The target was the RsbT co-antagonist protein RsbRD N-terminal domain-containing protein from Chlorobiaceae.

Target sequence: MSTTWDRVIRENRNEILRRWQEGVLDLFSEKIAPGSPIGAALADGMGMILDGFALGSERCSDGLERVARILAVHPIRPSRSMSMFMHLKTILLSVAPDGADSEACSSRIETLTLEAFDSFMAHREKIYQLKVEEALGRMHMLQRSVQS

Starting minibinder sequence: MSQEEFRKAIEEALSSEDKKEKLFVAFQENGDDVVEENSDKLTESNKEVLEYAKYYTDKEELLWAAKRIIEIFS

Predicted structure:
């Protein structure tokens, strides 16, 4: 196991998470307190991403899905939402010792950003689908026949 | 919380002067319990409405979700 990024993250976990959560909460048009239910849910998902970061992008997938779900329900542009991963890269490079493999970090960030984009868009599409179906009345009629 | 209890909580929030805040609290505090206790009676689409609504903060989105819940749990 490479000790470089796994160790950097473990040794600085609370500082990384605090700074990262602060940046993600700034994406919202309304002020969201870090200790609020939404703030805590974001921090939990971001913590899962951090815990899997050095191990592989597939180890981050549950955290990515949770964060993407929360962001997708808000009117945040996809590019602005994905910028959270550029912020994470900046934080990681700032806490890393000299000689840390910055290219490995950047490569993982790029992979996570692409996977997060897929998850974010999947949630956005589902939310839109639910609203279109309601507006057109098709799901409403189907739900009445199934629900009653 | 039963479907009927949740629907009535949503209807009460809609009739209040601070409906945005009351709807936010109702979805955030009760949505998971409603899904868990009524899982066999809810379609996947209905569960998804509740799953997304617990994170809405915008009044328009909360009002949309409230109307959907009233229709779903009627």
């Amino acid at each position: 196991m490479s000790t470089t990024w796994d160790r950097v993250i473990r040794e600085n976990r609370n500082e990384i998470l605090r700074r990262w959560q602060e940046g993600v909460l700034d994406l919202f048009s309304e002020k969201i307190a870090p200790g609020s239910p939404i703030g805590a849910a974001l921090a939990d998902g971001m913590g899962m991403i951090l815990d899997g970061f050095a191990l592989g992008s597939e180890r981050c997938s549950d955290g990515l899905e949770r964060v993407a779900r929360i962001l997708a329900v808000h009117p945040i542009r996809p590019s602005r939402s994905m910028s959270m991963f550029m912020h994470l890269k900046t934080i990681l490079l700032s806490v890393a010792p000299d000689g840390a493999d910055s290219e490995a970090c950047s490569s993982r960030i790029e992979t996570l950003t692409l996977e997060a984009f897929d998850s974010f868009m999947a949630h956005r599409e589902k939310i839109y689908q639910l609203k279109v179906e309601e507006a057109l009345g098709r799901m409403h009629m189907l739900q009445r026949s199934v629900q009653s | 919380m039963s479907q009927e209890e949740f629907r009535k909580a949503i209807e009460e929030a809609l009739s209040s002067e601070d409906k945005k805040e009351k709807l936010f609290v109702a979805f955030q505090e009760n949505g998971d319990d409603v899904v868990e206790e009524n899982s066999d009676k809810l379609t996947e689409s209905n569960k998804e409405v509740l799953e997304y609504a617990k994170y809405y903060t915008d009044k328009e989105e909360l009002l949309w979700a409230a109307k959907r819940i009233i229709e779903i749990f009627s």

All structures and binding outcomes reported here came from computation rather than experiment.

## Variant 1: Glu48 and Tyr55

The starting design, the first baseline, received p.Glu48Gln and p.Tyr55Arg in helix 3. Binder Glu48 had lain against target Leu130 and Lys126, forming a salt bridge with the latter. Binder Tyr55 had contacted target Ile70 and made a backbone hydrogen bond to His74.

The variant was a far poorer predicted binder and could not be placed reliably on the target. Losing a charge pair or putting a charge beside an isoleucine could each have contributed.

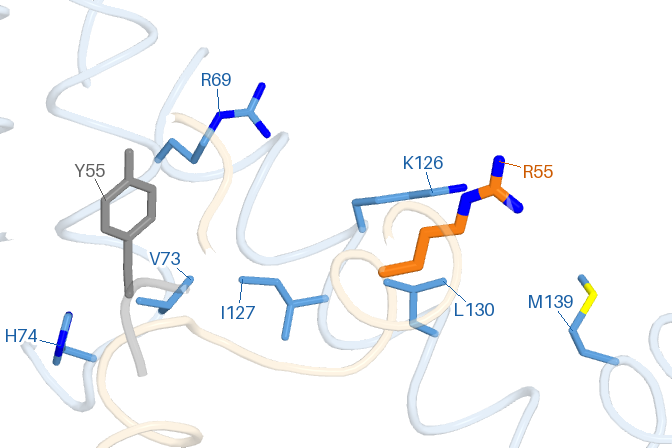
The p.Tyr55Arg replacement is overlaid on the earlier pose, with the old side chain gray, the new one orange and target residues, including Arg69, Val73 and His74, blue. Here and below, any dashes link polar atoms that lie close in one sampled model; only those that persist from model to model count as bonds in the text.

## Variant 2: Tyr52 and Tyr55

Helix 3 received p.Tyr52Thr and p.Tyr55Trp. Binder Tyr52 had nestled among target Arg69, Val73, His123, Lys126, Ile127 and Leu130, with a hydrogen bond to His123, while binder Tyr55 had rested on target Ile70.

The modelled interface deteriorated severely, leaving no dependable binding arrangement. Threonine was probably too short to fill the tyrosine's site, although the added bulk at position 55 may also have interfered.

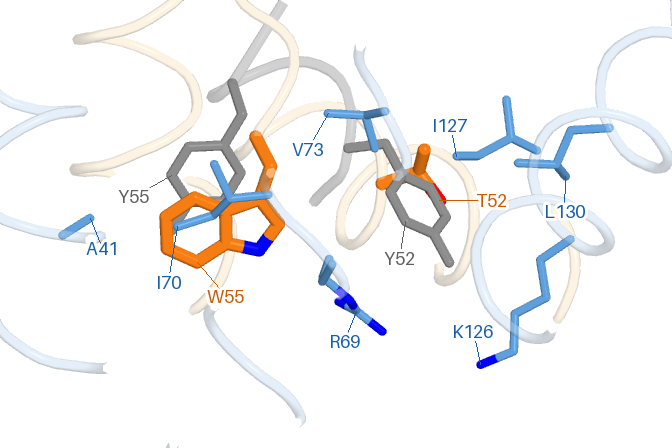
The replacements p.Tyr52Thr and p.Tyr55Trp appear with target Arg69, Ile70, Val73 and Leu130.

## Variant 3: Tyr52 and Tyr55

The reciprocal pair, p.Tyr52Trp and p.Tyr55Thr, enlarged the ring facing target His123 and removed the ring beside target Ile70.

This combination was computed to be highly unfavorable, and its orientation on the target was uncertain. Tryptophan may have been the wrong shape for the site, or threonine too small to cover Ile70.

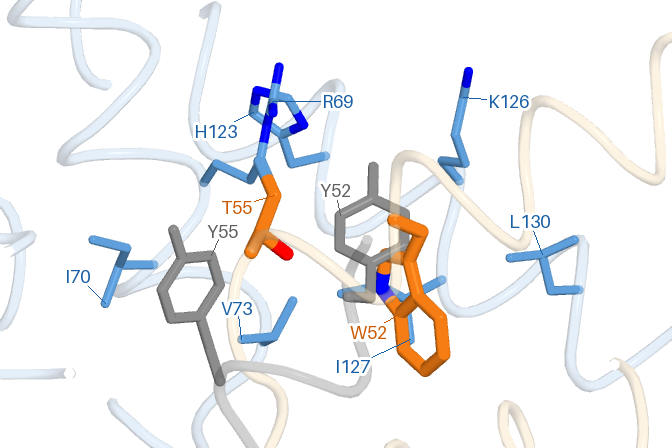
Target Ile70, Val73, His123 and Ile127 are drawn around p.Tyr52Trp and p.Tyr55Thr.

## Variant 4: Val49 and Tyr52

The replacements p.Val49Tyr and p.Tyr52Asp altered successive turns of helix 3, where both original residues had touched target Leu130.

The variant was far inferior by the score, with no trustworthy model of the complex. Aspartate would be costly to bury among target Val73, Ile127 and Leu130, and a tyrosine one turn away apparently offered no substitute.

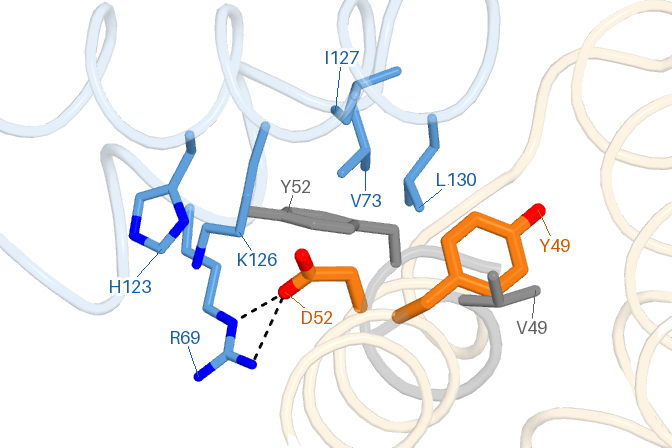
The replacements p.Val49Tyr and p.Tyr52Asp are shown with target Val73, Ile127 and Leu130.

## Variant 5: Ser45

A single replacement, p.Ser45Ala, removed the hydroxyl from a helix 3 residue that had only grazed target Leu130.

The result was a poorer predicted binder. Alanine made marginal contact with target Leu130 and Glu133, and binder Thr57 gained packing against target His74. A hydroxyl may have suited the neighborhood of the acidic Glu133 better than a bare methyl group.

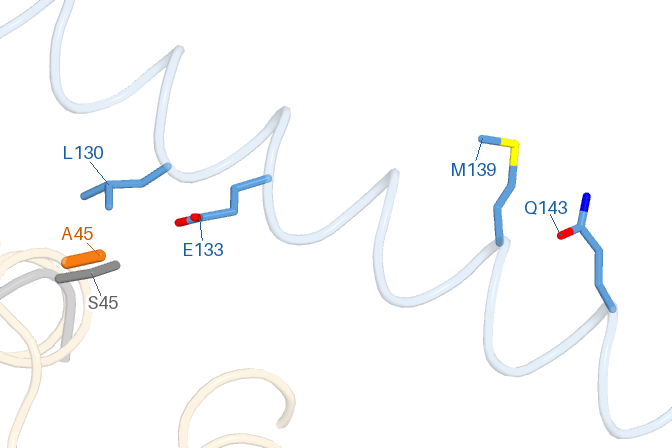
The p.Ser45Ala site is shown with target Leu130 and Glu133.

## Variant 6: Tyr55 and Thr57

This variant combined p.Tyr55Glu in helix 3 with p.Thr57Asn in the following loop. Both original residues had hydrogen-bonded to target His74, and the tyrosine had also covered target Ile70.

The pair was computed to be strongly unfavorable, and new contacts could not be assigned reliably. A carboxylate beside Ile70 and altered hydrogen bonding in the loop were both plausible causes.

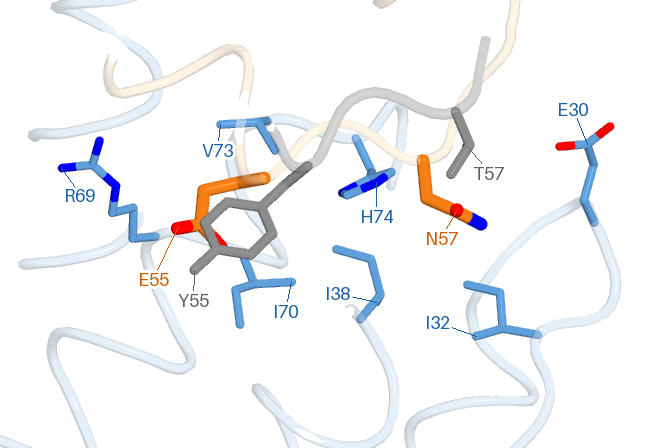
Target Ile38, Ile70 and His74 accompany p.Tyr55Glu and p.Thr57Asn.

## Variant 7: Tyr55

The replacement p.Tyr55Phe removed only the hydroxyl from the ring lying against target Ile70.

By the score, the variant was inferior to the baseline. Phenylalanine retained both the Ile70 contact and the backbone hydrogen bond to target His74, so the contacts did not explain the preference for tyrosine.

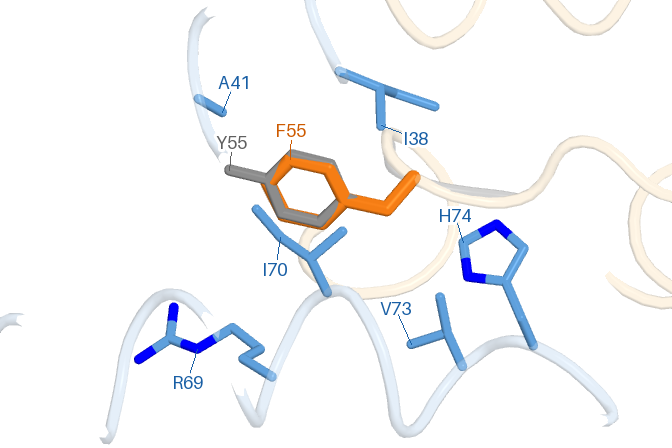
The p.Tyr55Phe replacement appears among target Ile38, Arg69, Ile70 and His74.

## Variant 8: Tyr52 and Glu61

Here p.Tyr52Gly deleted the side chain that had reached target Val73 and His123, while p.Glu61Lys reversed a helix 4 charge that had paired with target Lys131.

Predicted binding was much poorer, and no credible docked arrangement emerged. Glycine probably left a cavity and loosened helix 3, and the new lysine may have repelled Lys131; these effects were not separated.

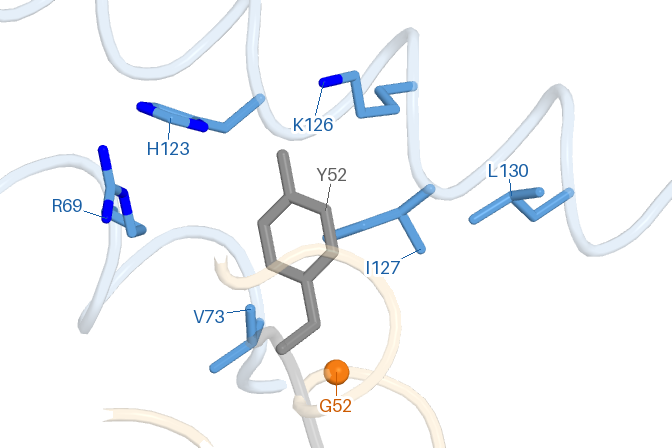
The p.Tyr52Gly site is drawn with target Val73, His123, Ile127 and Leu130.

## Variant 9: Lys41 and Tyr52

The replacement p.Lys41Trp, at a helix 2 position without persistent target contact, accompanied p.Tyr52Ser, at the extensively packed position facing target His123.

The modelled interface deteriorated sharply, and the binder's placement became uncertain. The likelier cause was serine, which has a hydroxyl but lacks the reach and surface of tyrosine, although a contribution from tryptophan could not be excluded.

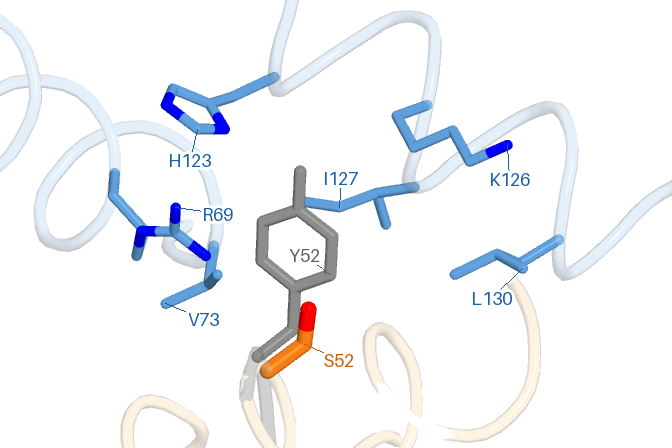
The p.Tyr52Ser replacement is superimposed on the earlier pose beside target Val73, His123 and Leu130.

## Variant 10: Tyr56 and Lys67

The binder received p.Tyr56Met in the loop after helix 3 and p.Lys67Arg in helix 4. The tyrosine had leaned on target Val73, whereas the lysine had lacked a steady partner.

This variant was a better predicted binder and became the baseline. Met56 kept the Val73 contact, and Arg67 formed a salt bridge with target Glu134, despite lying near the positive target Arg138. Binder Asp58 gained contact with target Pro75, while binder Trp64 lost contact with Glu134. The new charge pair or a more adaptable loop side chain could have accounted for the gain.

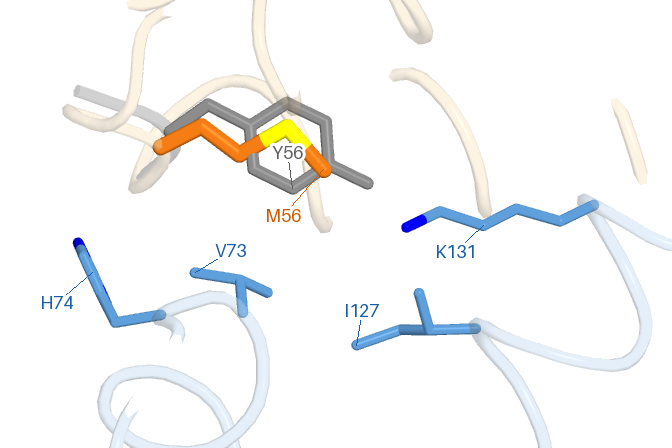
The p.Tyr56Met replacement is shown with target Val73, His74, Ile127 and Lys131.

## Variant 11: Gln28 and Glu51

The replacements were p.Gln28His in helix 2 and p.Glu51Asp in helix 3. The glutamine had rested against target Pro37, and the glutamate had only brushed target Arg69.

The modelled interface improved, and both replacements were carried forward. His28 stayed against Pro37, and Asp51 formed a salt bridge with Arg69. Binder Phe24 and Tyr55 gained contacts with target Pro37 and Ile38, respectively, and binder Arg68 hydrogen-bonded to the backbone of target Leu130. The shorter acid may have positioned its charge better, or the histidine ring may have suited the proline surface.

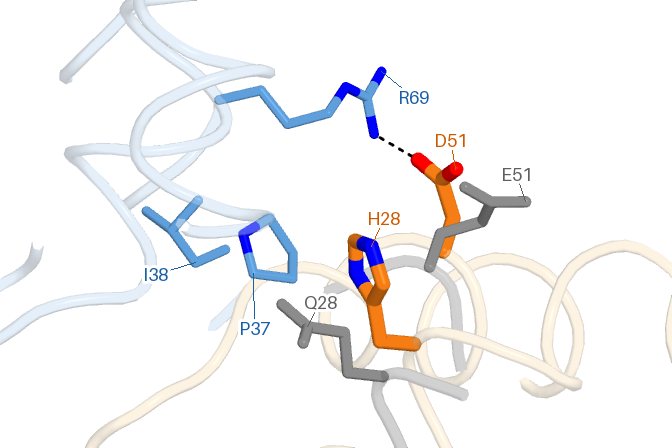
Target Pro37, Ile38 and Arg69 are drawn with p.Gln28His and p.Glu51Asp.

## Variant 12: Tyr52

On its own, p.Tyr52His placed a smaller, more polar ring where tyrosine had spanned target Arg69, Leu130 and their neighbors and bonded to His123.

The replacement was computed to be unfavorable. Histidine preserved the hydrogen bond but no longer packed against Arg69 or Leu130. The salt bridge from binder Glu48 to target Lys126 also disappeared, as did some loop contacts with target His74 and Pro75. This suggested that the site required tyrosine's shape as well as its hydrogen bond.

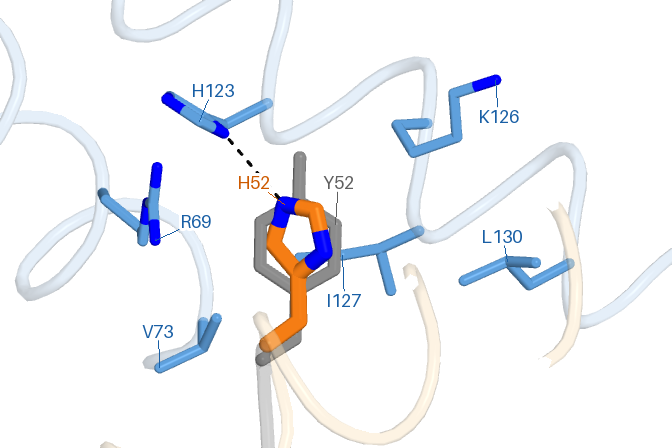
The p.Tyr52His replacement appears among target Arg69, His123, Lys126 and Leu130.

## Variant 13: Met56

The replacement p.Met56Trp enlarged the loop residue that had contacted target Val73.

The variant proved inferior by the score. Tryptophan kept that contact and added a hydrogen bond to the Val73 backbone, while binder Trp64 and Glu71 gained contacts with target Glu134 and Arg138, respectively. However, backbone hydrogen bonds to target His74 and Leu130 were lost, along with packing against Pro75. The bulky ring may have displaced the loop at a cost exceeding these gains.

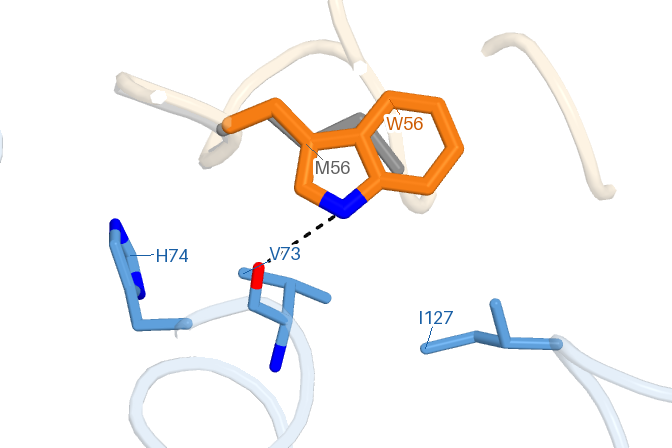
Target Val73, His74 and Ile127 are shown around p.Met56Trp.

## Variant 14: Glu71

In helix 4, p.Glu71Gln neutralized a side chain that had sat close to the similarly charged target Glu134.

The change was computed to be favorable and entered the baseline. Gln71 packed against Glu134 and hydrogen-bonded to its backbone. Binder Trp64 regained contact with Glu134, although binder Arg68 lost its bond to target Leu130. The amide probably relieved repulsion while supplying a hydrogen-bond donor of nearly unchanged size.

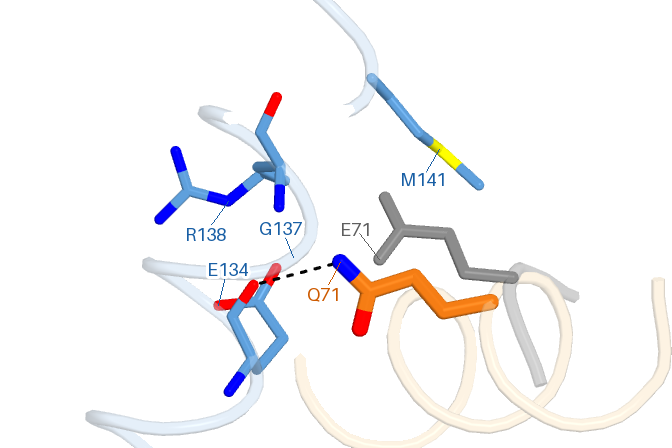
The p.Glu71Gln replacement is drawn with target Glu134, Gly137 and Arg138.

## Variant 15: Glu61 and Gln71

Helix 4 received p.Glu61Asp and p.Gln71Lys. The glutamate had paired with target Lys131, and the glutamine had bonded to the backbone of target Glu134.

The modelled interface deteriorated. Asp61 maintained the salt bridge, but Lys71 left Glu134 and merely skimmed target Gly137. Binder Arg68 also lost contact with Glu134, and the loop contacts shifted. Loss of the glutamine's interactions seemed the likelier cause, though the shorter acid may have contributed.

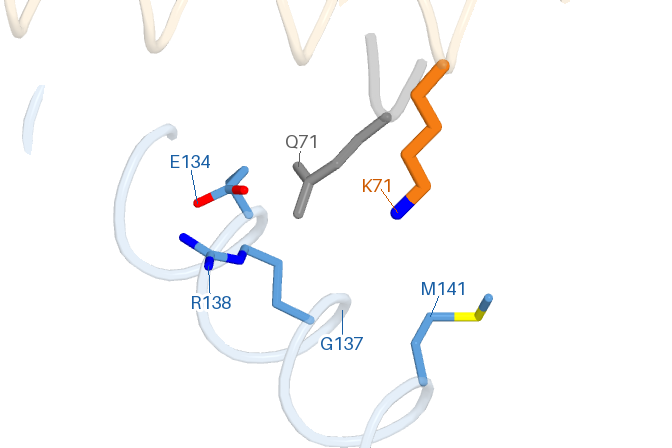
The p.Gln71Lys site appears with target Glu134, Gly137 and Arg138.

## Variant 16: Ser45

The replacement p.Ser45Val altered a helix 3 serine that, in the current baseline, hydrogen-bonded to target Glu133.

The variant was a much poorer predicted binder. Valine made only glancing contact with target Leu130 and Glu133. Like alanine, it could not supply the side-chain hydrogen bond, and its branched shape, less suited to a helix, may have added to the penalty.

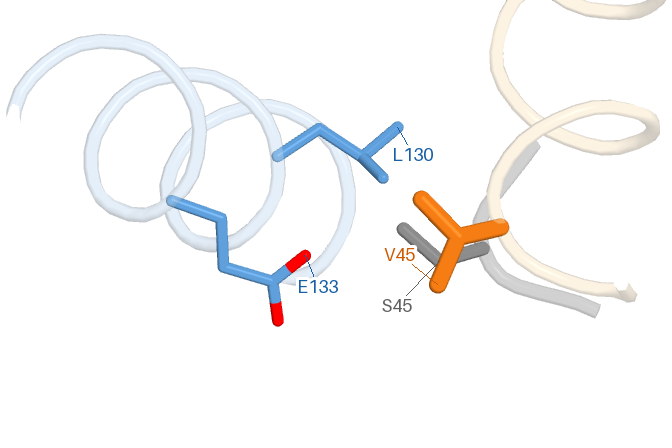
Target Leu130 and Glu133 are shown beside p.Ser45Val.

## Variant 17: Tyr55 and Lys59

This variant paired p.Tyr55Gln with p.Lys59Arg. The tyrosine had by now contacted target Ile38, Arg69 and Ile70 while keeping its backbone bond to His74. The helix 4 lysine had made no lasting target contact.

Together they were computed to be unfavorable. Gln55 touched the tyrosine's former partners only lightly, and Arg59 remained unengaged, so the loss of aromatic packing was the probable explanation.

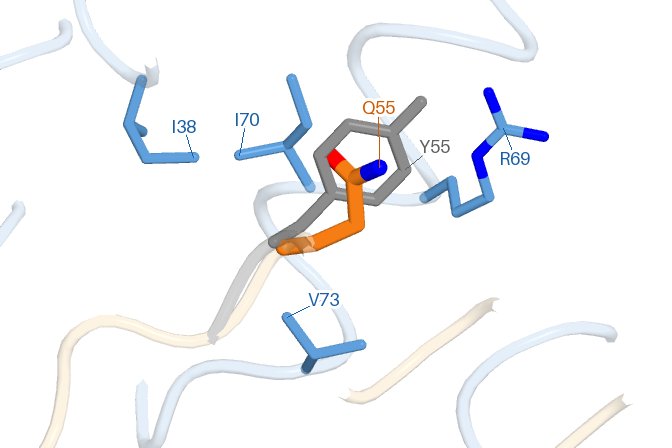
The p.Tyr55Gln replacement is shown among target Ile38, Arg69, Ile70 and Val73.

## Variant 18: Arg67 and Arg68

The replacements p.Arg67Lys and p.Arg68Tyr changed adjacent helix 4 residues. Arg67 had formed a salt bridge with target Glu134 near target Arg138. Arg68 had paired with target Glu133 and lain against both glutamates.

The variant was essentially equivalent by the score, and the baseline was retained. Lys67 found no stable partner, Tyr68 packed against Glu134, and binder Gln71 lost its Glu134 contacts. The contacts did not readily explain why these losses cost so little, although tyrosine packing and less repulsion from Arg138 may have compensated.

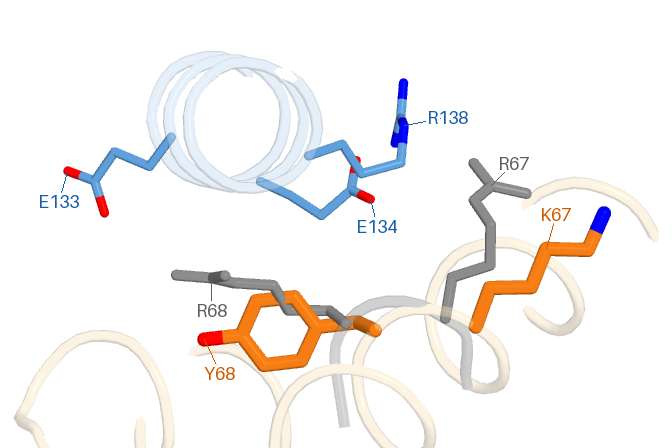
Target Glu133, Glu134 and Arg138 are drawn with p.Arg67Lys and p.Arg68Tyr.

## Best design and predicted preferences

Variant 14 was the best design overall, carrying p.Gln28His, p.Glu51Asp, p.Tyr56Met, p.Lys67Arg and p.Glu71Gln. It was a far better predicted binder than the starting design, and its interface was modelled with confidence.

Final sequence: MSQEEFRKAIEEALSSEDKKEKLFVAFHENGDDVVEENSDKLTESNKEVLDYAKYMTDKEELLWAARRIIQIFS

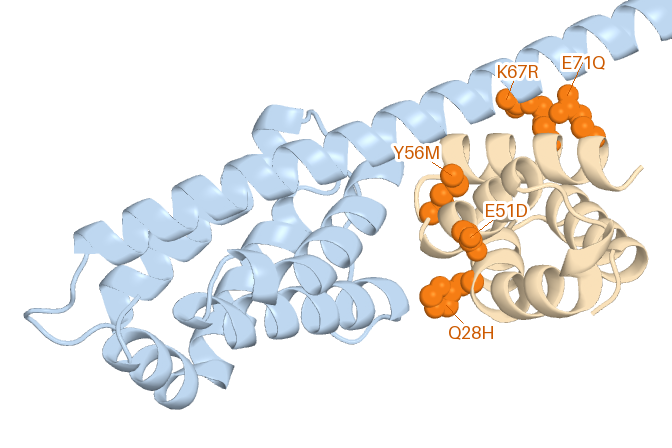
The whole final complex is shown with the target pale blue, the binder pale orange and the side chains that differ from the start as orange spheres.

The predictions favored an interface built around the tyrosines of binder helix 3. Tyr52 occupied the site lined by target Val73, Ile127 and Leu130 and bonded to His123, while binder Tyr55 covered target Ile38, Arg69 and Ile70. Every variant altering either fared worse, including the single changes to histidine at 52 and phenylalanine at 55. Position 45 favored a small hydrogen-bond donor facing target Glu133, and position 71 favored a neutral amide beside target Glu134.

Evidence elsewhere came mostly from paired replacements. It was consistent with a flexible hydrophobic residue at 56, histidine at 28 and aspartate at 51, although the latter's salt bridge did not persist in the final model. Binder Glu48 and Glu61 complemented target Lys126 and Lys131, whereas the arginines at 67 and 68 tolerated joint replacement. Binder Lys20, Phe24 and Trp64 also contacted the target but were never varied.

Overall, the predictions favored preserving the tyrosines and adjusting the surrounding positions, while avoiding nonpolar residues at 45, tryptophan at 56 and, probably, either charge at 71.